# Side-chain replacements in a nanobody against a helix-turn-helix protein

## The starting design and how it sits

The starting design is a 116-residue nanobody (VHH) directed at a helix-turn-helix protein from Alphaproteobacteria. All structures and binding outcomes described here are computed predictions, not measurements.

Target sequence: MNPGQPENPPLLTVEQIRMAKAALGWSNPTLAEKTGLHRNTLNRAENGEAKRSTLELLRRVFEEAGIEFIPENGGGAGIRFRNRADGTRDEH

Starting binder sequence: QLQLVESGGGLVQAGGSLRLSCTASGSAILMGWFRQGPGKEREFVAVIQWRDGRIYYVDSVKGRFTISRDNAKNTLYLQMNSLKSEDTAVYYCAAWGSRRGLNIYWGKGTRVTVSS

Co-folded model of the target and the binder:
């Protein structure tokens, strides 16, 4: 623990990852399948130990699945479903 | 169902260049490259959003690798310049289909060996 060092906000928070998984109904094996990332890499991300590149890929995949990430400016960081009029909500 | 065919791997000396290609049999919403080096877990390298061309790279390749596409041929490229020994890996093309479930599809991989 290095007290006194400034911290930058992460690209995605652990809470945002958990919320996105829950909103999409994706189990850990499903998340690995959808992202191409190894199970261990995903476990590290959910424990706050993700590399920046892992967070960038996770964010992109979640966004293409219909998730919009809400920054913490003006409130806590969150998620919502993007407008999914086509494709992302259809059961074809 | 989406089929991906890669080419362009080979043996090259450090500092050299290679260009990888990946042709897809149909439409994808994201395409990209992963790699797996000897004794390492598969890692993300680069991805492009097919519709708008937005690109993300892993930090270790920024400024050296360029991902690009040819929409008419459904082909993804990875131009690899200033290659280093740590770039030695099997490189896999990946594509995400737009059909229900956002499924990912993989190529067989193409081997890149960078000798020092």
């Amino acid at each position: 623990m290095n007290p006194g060092q400034p911290e930058n906000p992460p690209l995605l928070t652990v809470e945002q990852i958990r919320m996105a998984k829950a909103a999409l109904g994706w189990s850990n094996p499903t998340l690995a399948e959808k992202t191409g990332l190894h199970r261990n890499t995903l476990n590290r991300a959910e424990n706050g130990e993700a590399k920046r590149s892992t967070l960038e890929l996770l964010r992109r995949v979640f966004e293409e699945a219909g998730i919009e990430f809400i920054p913490e400016n003006g409130g806590g960081a969150g998620i919502r479903f993007r407008n999914r009029a086509d494709g992302t909500r259809d059961e074809h | 169902q989406l089929q991906l065919v890669e080419s362009g791997g080979g043996l090259v000396q450090a500092g050299g260049s290679l260009r990888l290609s990946c042709t897809a049999s149909g439409s994808a919403i994201l395409m990209g490259w992963f790699r797996q080096g000897p004794g390492k877990e598969r890692e993300f390298v680069a991805v492009i959003q097919w519709r708008d061309g937005r690109i993300y790279y892993v930090d270790s390749v920024k400024g050296r690798f360029t991902i690009s596409r040819d929409n008419a041929k459904n082909t993804l490229y990875l131009q690899m310049n200033s290659l280093k020994s740590e770039d030695t890996a099997v490189y896999y093309c990946a594509a995400w289909g737009s059909r229900r479930g956002l499924n990912i599809y993989w190529g067989k991989g193409t081997r890149v060996t960078v000798s020092s």

Residues are numbered sequentially along each chain, without an antibody numbering scheme.

The nanobody meets the target with its framework as well as its complementarity-determining regions (CDRs). Framework residues F34 and F44 rest on target L57. Binder E41 lies against target H38 and hydrogen bonds to target N40 and T41, while binder R42 and W106 meet the target's loop at G36.

From CDR1, I29 and L30 lean on target E64. In and around CDR2, Q49 hydrogen bonds to target E64 and Y56 to target R60, which also has the like charge of binder R54 nearby. CDR3 places W96 and L102 against target V61 and makes hydrogen bonds to target K34.

Each mutant is built from and compared with the template, meaning the best design so far.

## W96Y

Replacing the CDR3 tryptophan with tyrosine is expected to hurt binding severely. W96 hydrogen bonds to the backbone of target K34 and covers target L57 and V61, whereas the mutant cannot be placed on the target with confidence. This template may rely on the broad indole ring to span both polar and nonpolar partners. W96 stays.

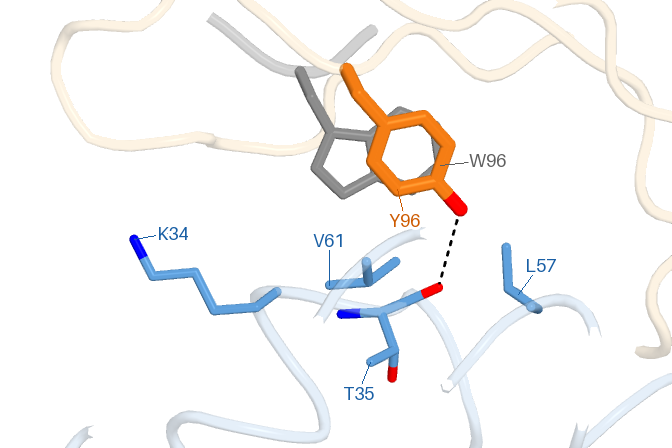
W96Y near target K34, T35, L57 and V61, with the old side chain in gray, the new one in orange and target residues in blue. Here and below, any dashes link polar atoms that lie close in one sampled model; the text follows the consensus of the predictions, so the two can differ.

## I29G

I29G removes a CDR1 side chain and is expected to help. Isoleucine presses against target E64, which glycine hardly reaches. Elsewhere, binder L30 gains contact with target V61, and the backbone of binder L102 forms a hydrogen bond to target K34. Removing nonpolar bulk beside a charged residue plausibly lets the surrounding surfaces fit better. This mutant becomes the template.

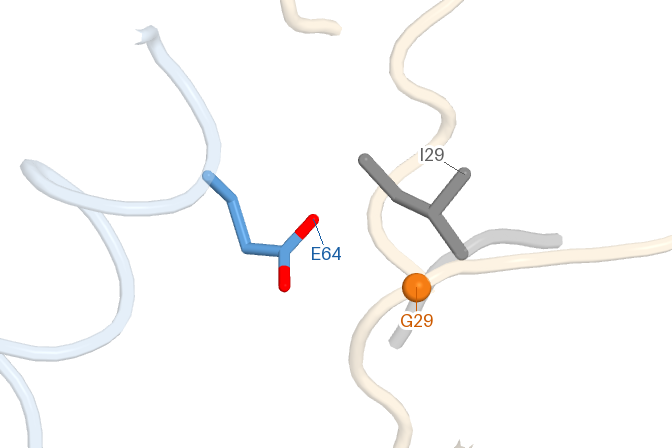
I29G beside target E64.

## I104L

Exchanging isoleucine for leucine at CDR3 position 104 is expected to help. I104 only skims target residues E33 to G36, while L104 settles against target K34 and T35. The two side chains are isomers, so the likely difference is shape: leucine branches one carbon farther from the backbone, which may suit the end of this target helix. L104 joins G29 in the template.

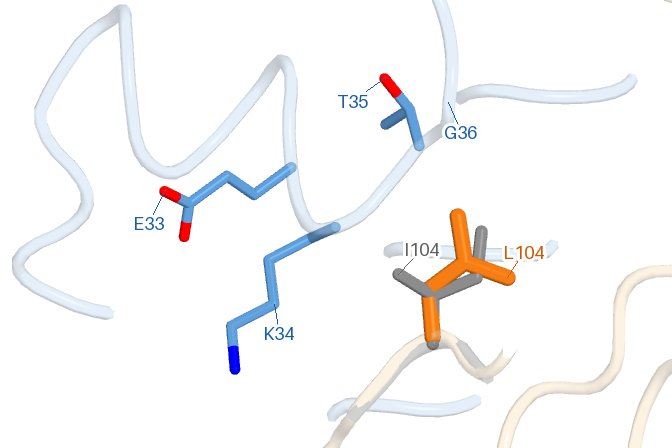
I104L with target E33, K34, T35 and G36.

## G29Y

A tyrosine at binder position 29 is expected to hurt. It restores the contact with target E64 that glycine largely gives up, and the backbone of binder G101 gains a hydrogen bond to target K34. Added contacts do not guarantee a better design. Both isoleucine and tyrosine fare worse than glycine, suggesting that this position benefits from free space or backbone flexibility. The template keeps G29.

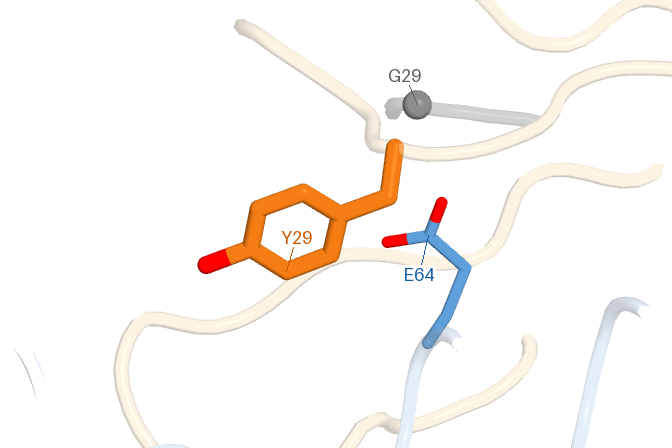
G29Y next to target E64.

## W96I

The replacement W96I is expected to hurt greatly. In the template, tryptophan touches target T35, L57 and V61 and hydrogen bonds to the backbone of target K34. The mutant has no reliable bound arrangement to inspect. Isoleucine has neither a flat ring nor a side-chain hydrogen bond donor, and either absence could matter. Tryptophan is retained.

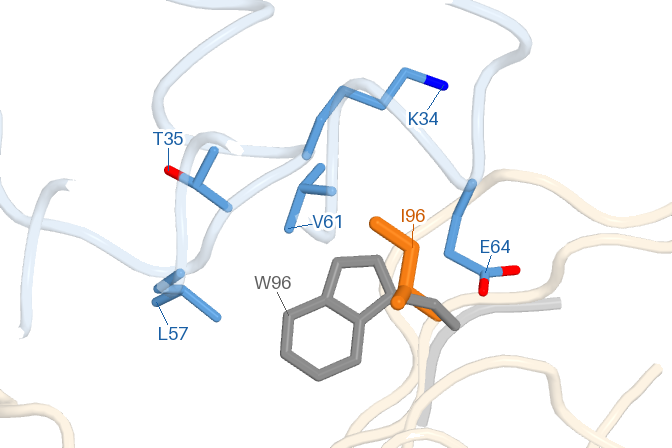
W96I laid onto the template's pose, with target K34, T35, L57, V61 and E64.

## S98R

S98R, in CDR3, is expected to make little difference. Serine just grazes target E64, and the longer arginine forms a salt bridge with it. Such a pairing can cost about as much in lost hydration and side-chain freedom as it returns, which may be the case here. Serine remains.

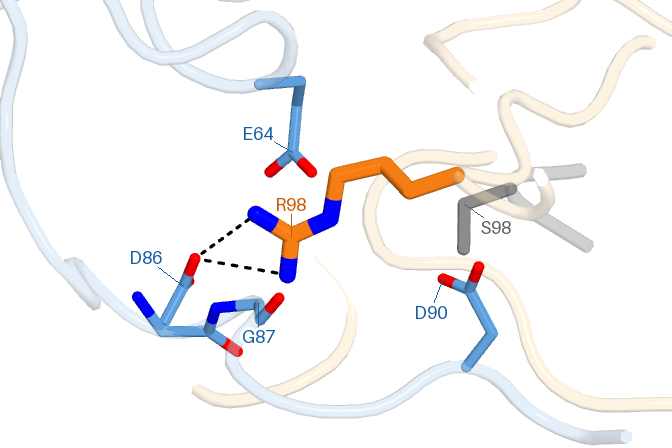
S98R with target E64, D86, G87 and D90.

## R100K

Swapping arginine for lysine at CDR3 position 100 leaves predicted binding about the same. Both are positive, and neither holds a lasting contact with the target. Binder V58 comes to rest on target S53, without evident benefit. The template is unchanged.

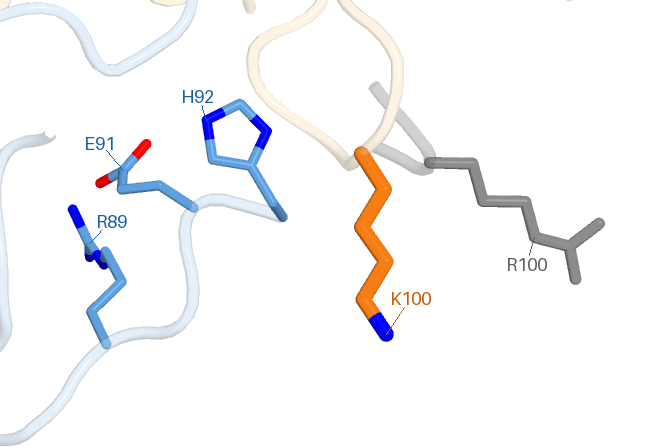
R100K with target R89, E91 and H92.

## G97V

Valine in place of glycine at CDR3 position 97 is expected to help. Neither residue engages the target steadily, so the effect appears indirect. Neighboring S98 gains a hydrogen bond to the backbone of target E64, while binder N103 loses its hydrogen bond to target K34 and binder L104 eases off target T35.

Valine allows far fewer backbone conformations than glycine and may hold the loop in a useful shape next to W96, though the contacts alone do not establish this. V97 is carried forward with G29 and L104.

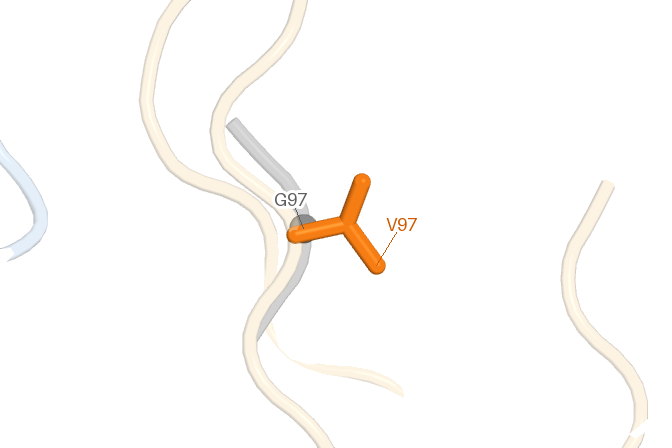
G97V, with no target residue close enough to be drawn.

## G101R

G101R is expected neither to help nor to hurt. Like glycine, arginine at this CDR3 position only brushes E91 and H92 at the target's C terminus, and it forms no salt bridge there. Binder L102 loses contact with target V61, apparently at little cost. Glycine stays.

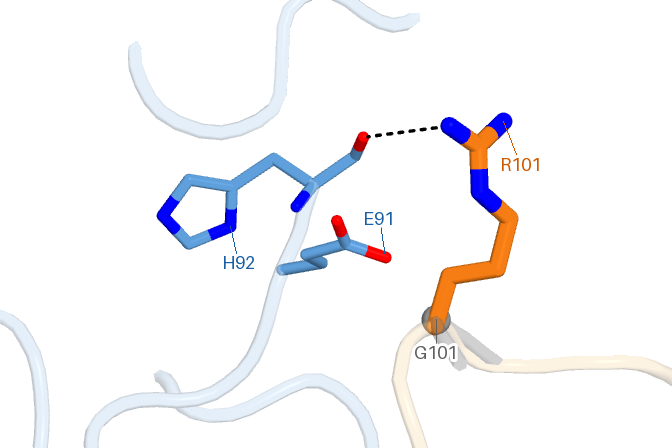
G101R near target E91 and H92.

## Y56F

Removing the hydroxyl from binder Y56, to give phenylalanine, has essentially no expected effect. The hydrogen bond to target R60 disappears, but the ring still lies against target E56 and R60. The hydroxyl thus seems dispensable, perhaps because water can satisfy the arginine equally well. The template retains tyrosine.

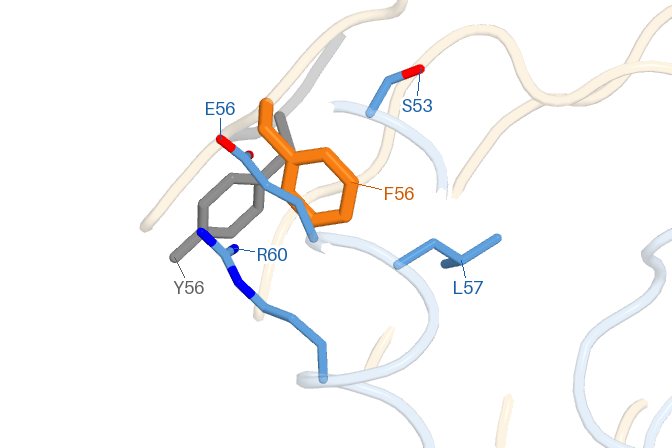
Y56F with target S53, E56, L57 and R60.

## N103H

Histidine at CDR3 position 103 is expected to be neutral. In the current template, N103 has only marginal contact with target K34, and histidine does no more. There is seemingly little to lose or gain, and the replacement is not kept.

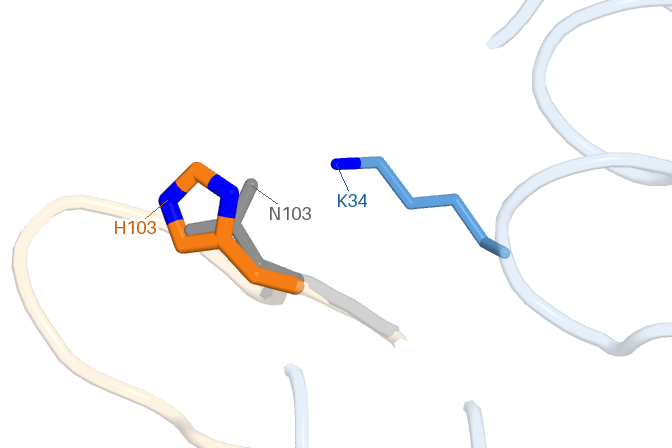
N103H beside target K34.

## R99L

With R99L, predicted binding hardly moves. This CDR3 arginine makes glancing contact with target E91, and leucine finds no steady partner. Any attraction between the opposite charges is probably too loose to matter. R99 remains.

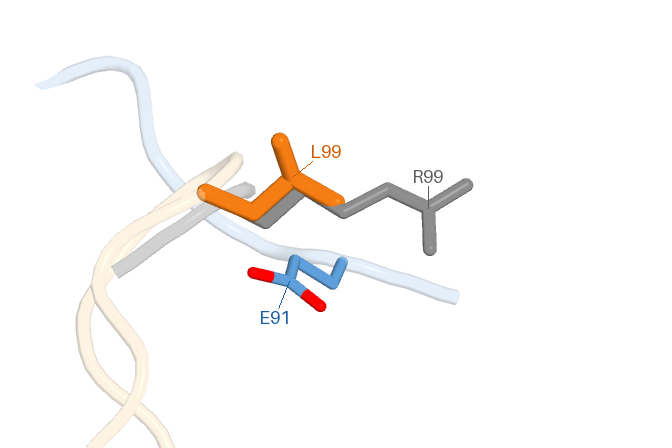
R99L with target E91.

## N103W

No real change is expected from N103W. Despite its size, tryptophan only grazes target K34, as asparagine does. Together with the histidine mutant, this suggests a position at the rim of the interface, with room for a ring but little for it to lie against. Asparagine stays.

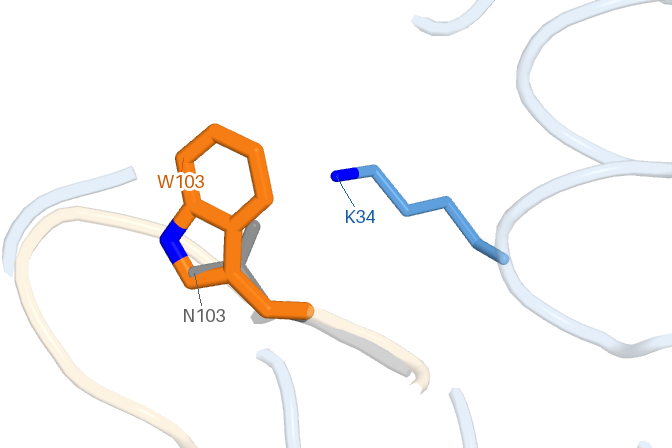
N103W near target K34.

## D52G

The CDR2 replacement D52G is expected to leave binding much as it is. Neither aspartate nor glycine keeps contact with the target, which probably explains why losing the charge goes unnoticed. The template keeps D52.

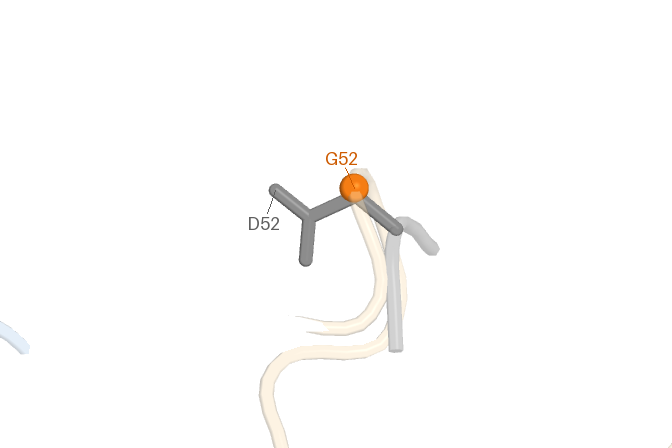
D52G, with no target residue near enough to show.

## R99Y

Tyrosine at binder position 99 brings no expected gain or loss. The faint contact between arginine and target E91 goes, and nothing steady replaces it. Charged, aliphatic and aromatic side chains all perform alike here, so the position appears to contribute little. Arginine is retained.

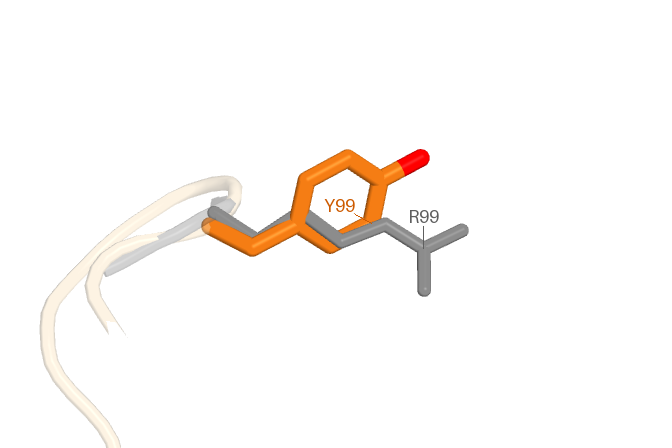
R99Y, with no target residue within drawing range.

## W96Y on the current template

W96Y, now made alongside G29, V97 and L104, is expected to have little effect. Tryptophan hydrogen bonds to the backbone of target K34 and contacts target L57 and V61. Tyrosine instead bonds to the backbone of target T35 and rests on target T35 and V61, while binder L102 loses its contact with that valine.

The same replacement is severely harmful in the starting design. The intervening replacements may together steady the interface enough to accept a different aromatic donor, but no mutant shows which is responsible. A result therefore belongs to the template in which it is obtained. W96 stays.

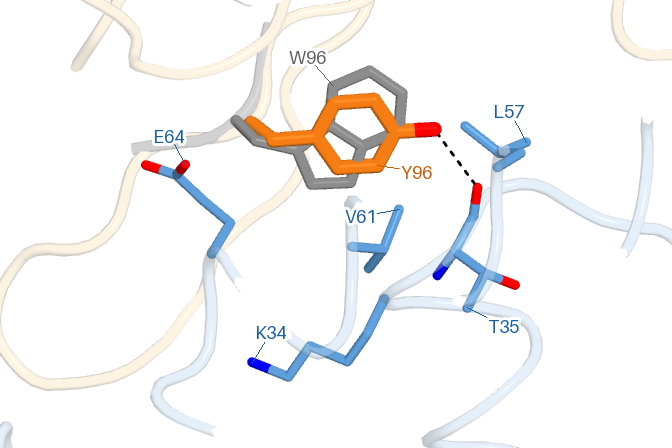
W96Y with target K34, T35, L57, V61 and E64.

## Q49E

Introducing a negative charge through Q49E is expected to be roughly neutral. Glutamine scarcely reaches target R60 and E64 in this template, whereas glutamate lies against R60 and forms a salt bridge with it. Binder Y56 meanwhile loses its hydrogen bond to the same arginine, so one polar interaction may simply displace another. The mutant is not carried forward.

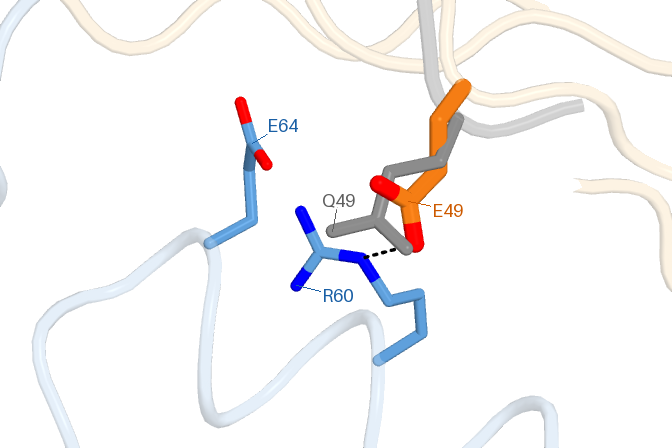
Q49E with target R60 and E64.

## L104F

Phenylalanine at binder position 104 is expected to hurt badly. Leucine now only skims target E33 to G36. The larger ring presses on target K34 and G36, and binder W106 loses its own contact with G36. A rigid aromatic group may crowd this edge and displace its neighbor, where leucine fits without doing so. The template keeps L104.

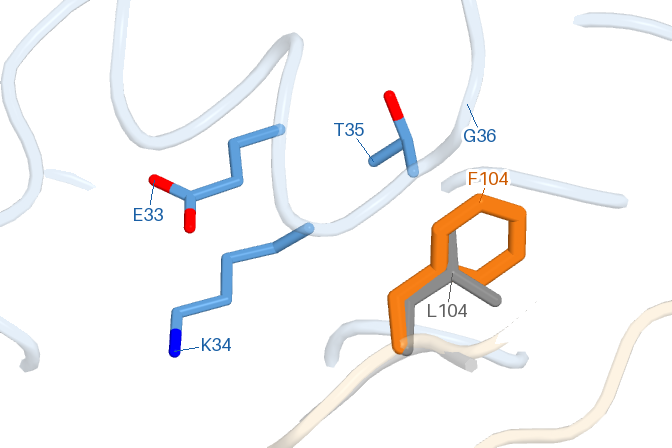
L104F with target E33, K34, T35 and G36.

## The best design

The highest-ranked variant combines I29G, G97V and I104L. It is predicted to bind far better than the starting design, and its interface is modelled with confidence.

Final binder sequence: QLQLVESGGGLVQAGGSLRLSCTASGSAGLMGWFRQGPGKEREFVAVIQWRDGRIYYVDSVKGRFTISRDNAKNTLYLQMNSLKSEDTAVYYCAAWVSRRGLNLYWGKGTRVTVSS

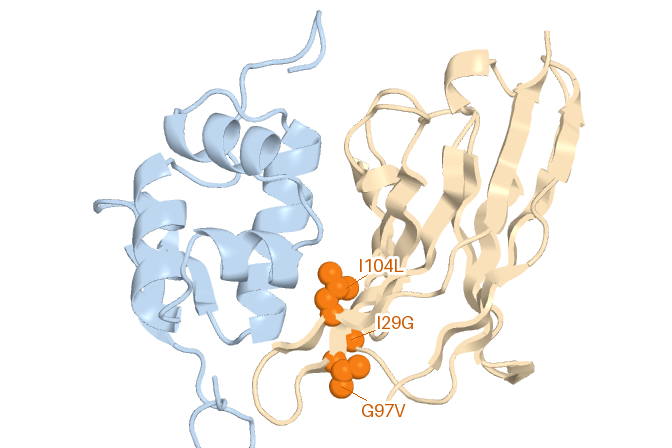
The whole final complex, with the target in pale blue, the binder in pale orange and side chains that differ from the start as orange spheres.

## What this target wants from a binder

The predictions favor nonpolar cover over target L57 and V61. Binder F34, F44, V47 and W96 gather on the leucine, and binder L30, W96 and L102 on the valine. Of these positions only 96 is varied. Tryptophan is the safest choice there, tyrosine is tolerated only in the improved template, and isoleucine fares very poorly in the one template tested.

Around this patch, the favored design hydrogen bonds to the target backbone through binder R42, W96 and S98, while binder E41 bonds to target N40. At binder position 56, either tyrosine or phenylalanine serves against target E56 and R60.

At the edges, the predictions favor glycine at binder position 29, valine at 97 and leucine at 104, and they disfavor bulk at 29 and phenylalanine at 104. New salt bridges to target R60 or E64 bring no expected advantage, nor do the replacements tried at binder positions 52, 99, 100, 101 and 103. The predicted gains appear to come from fit and loop shape around the nonpolar center.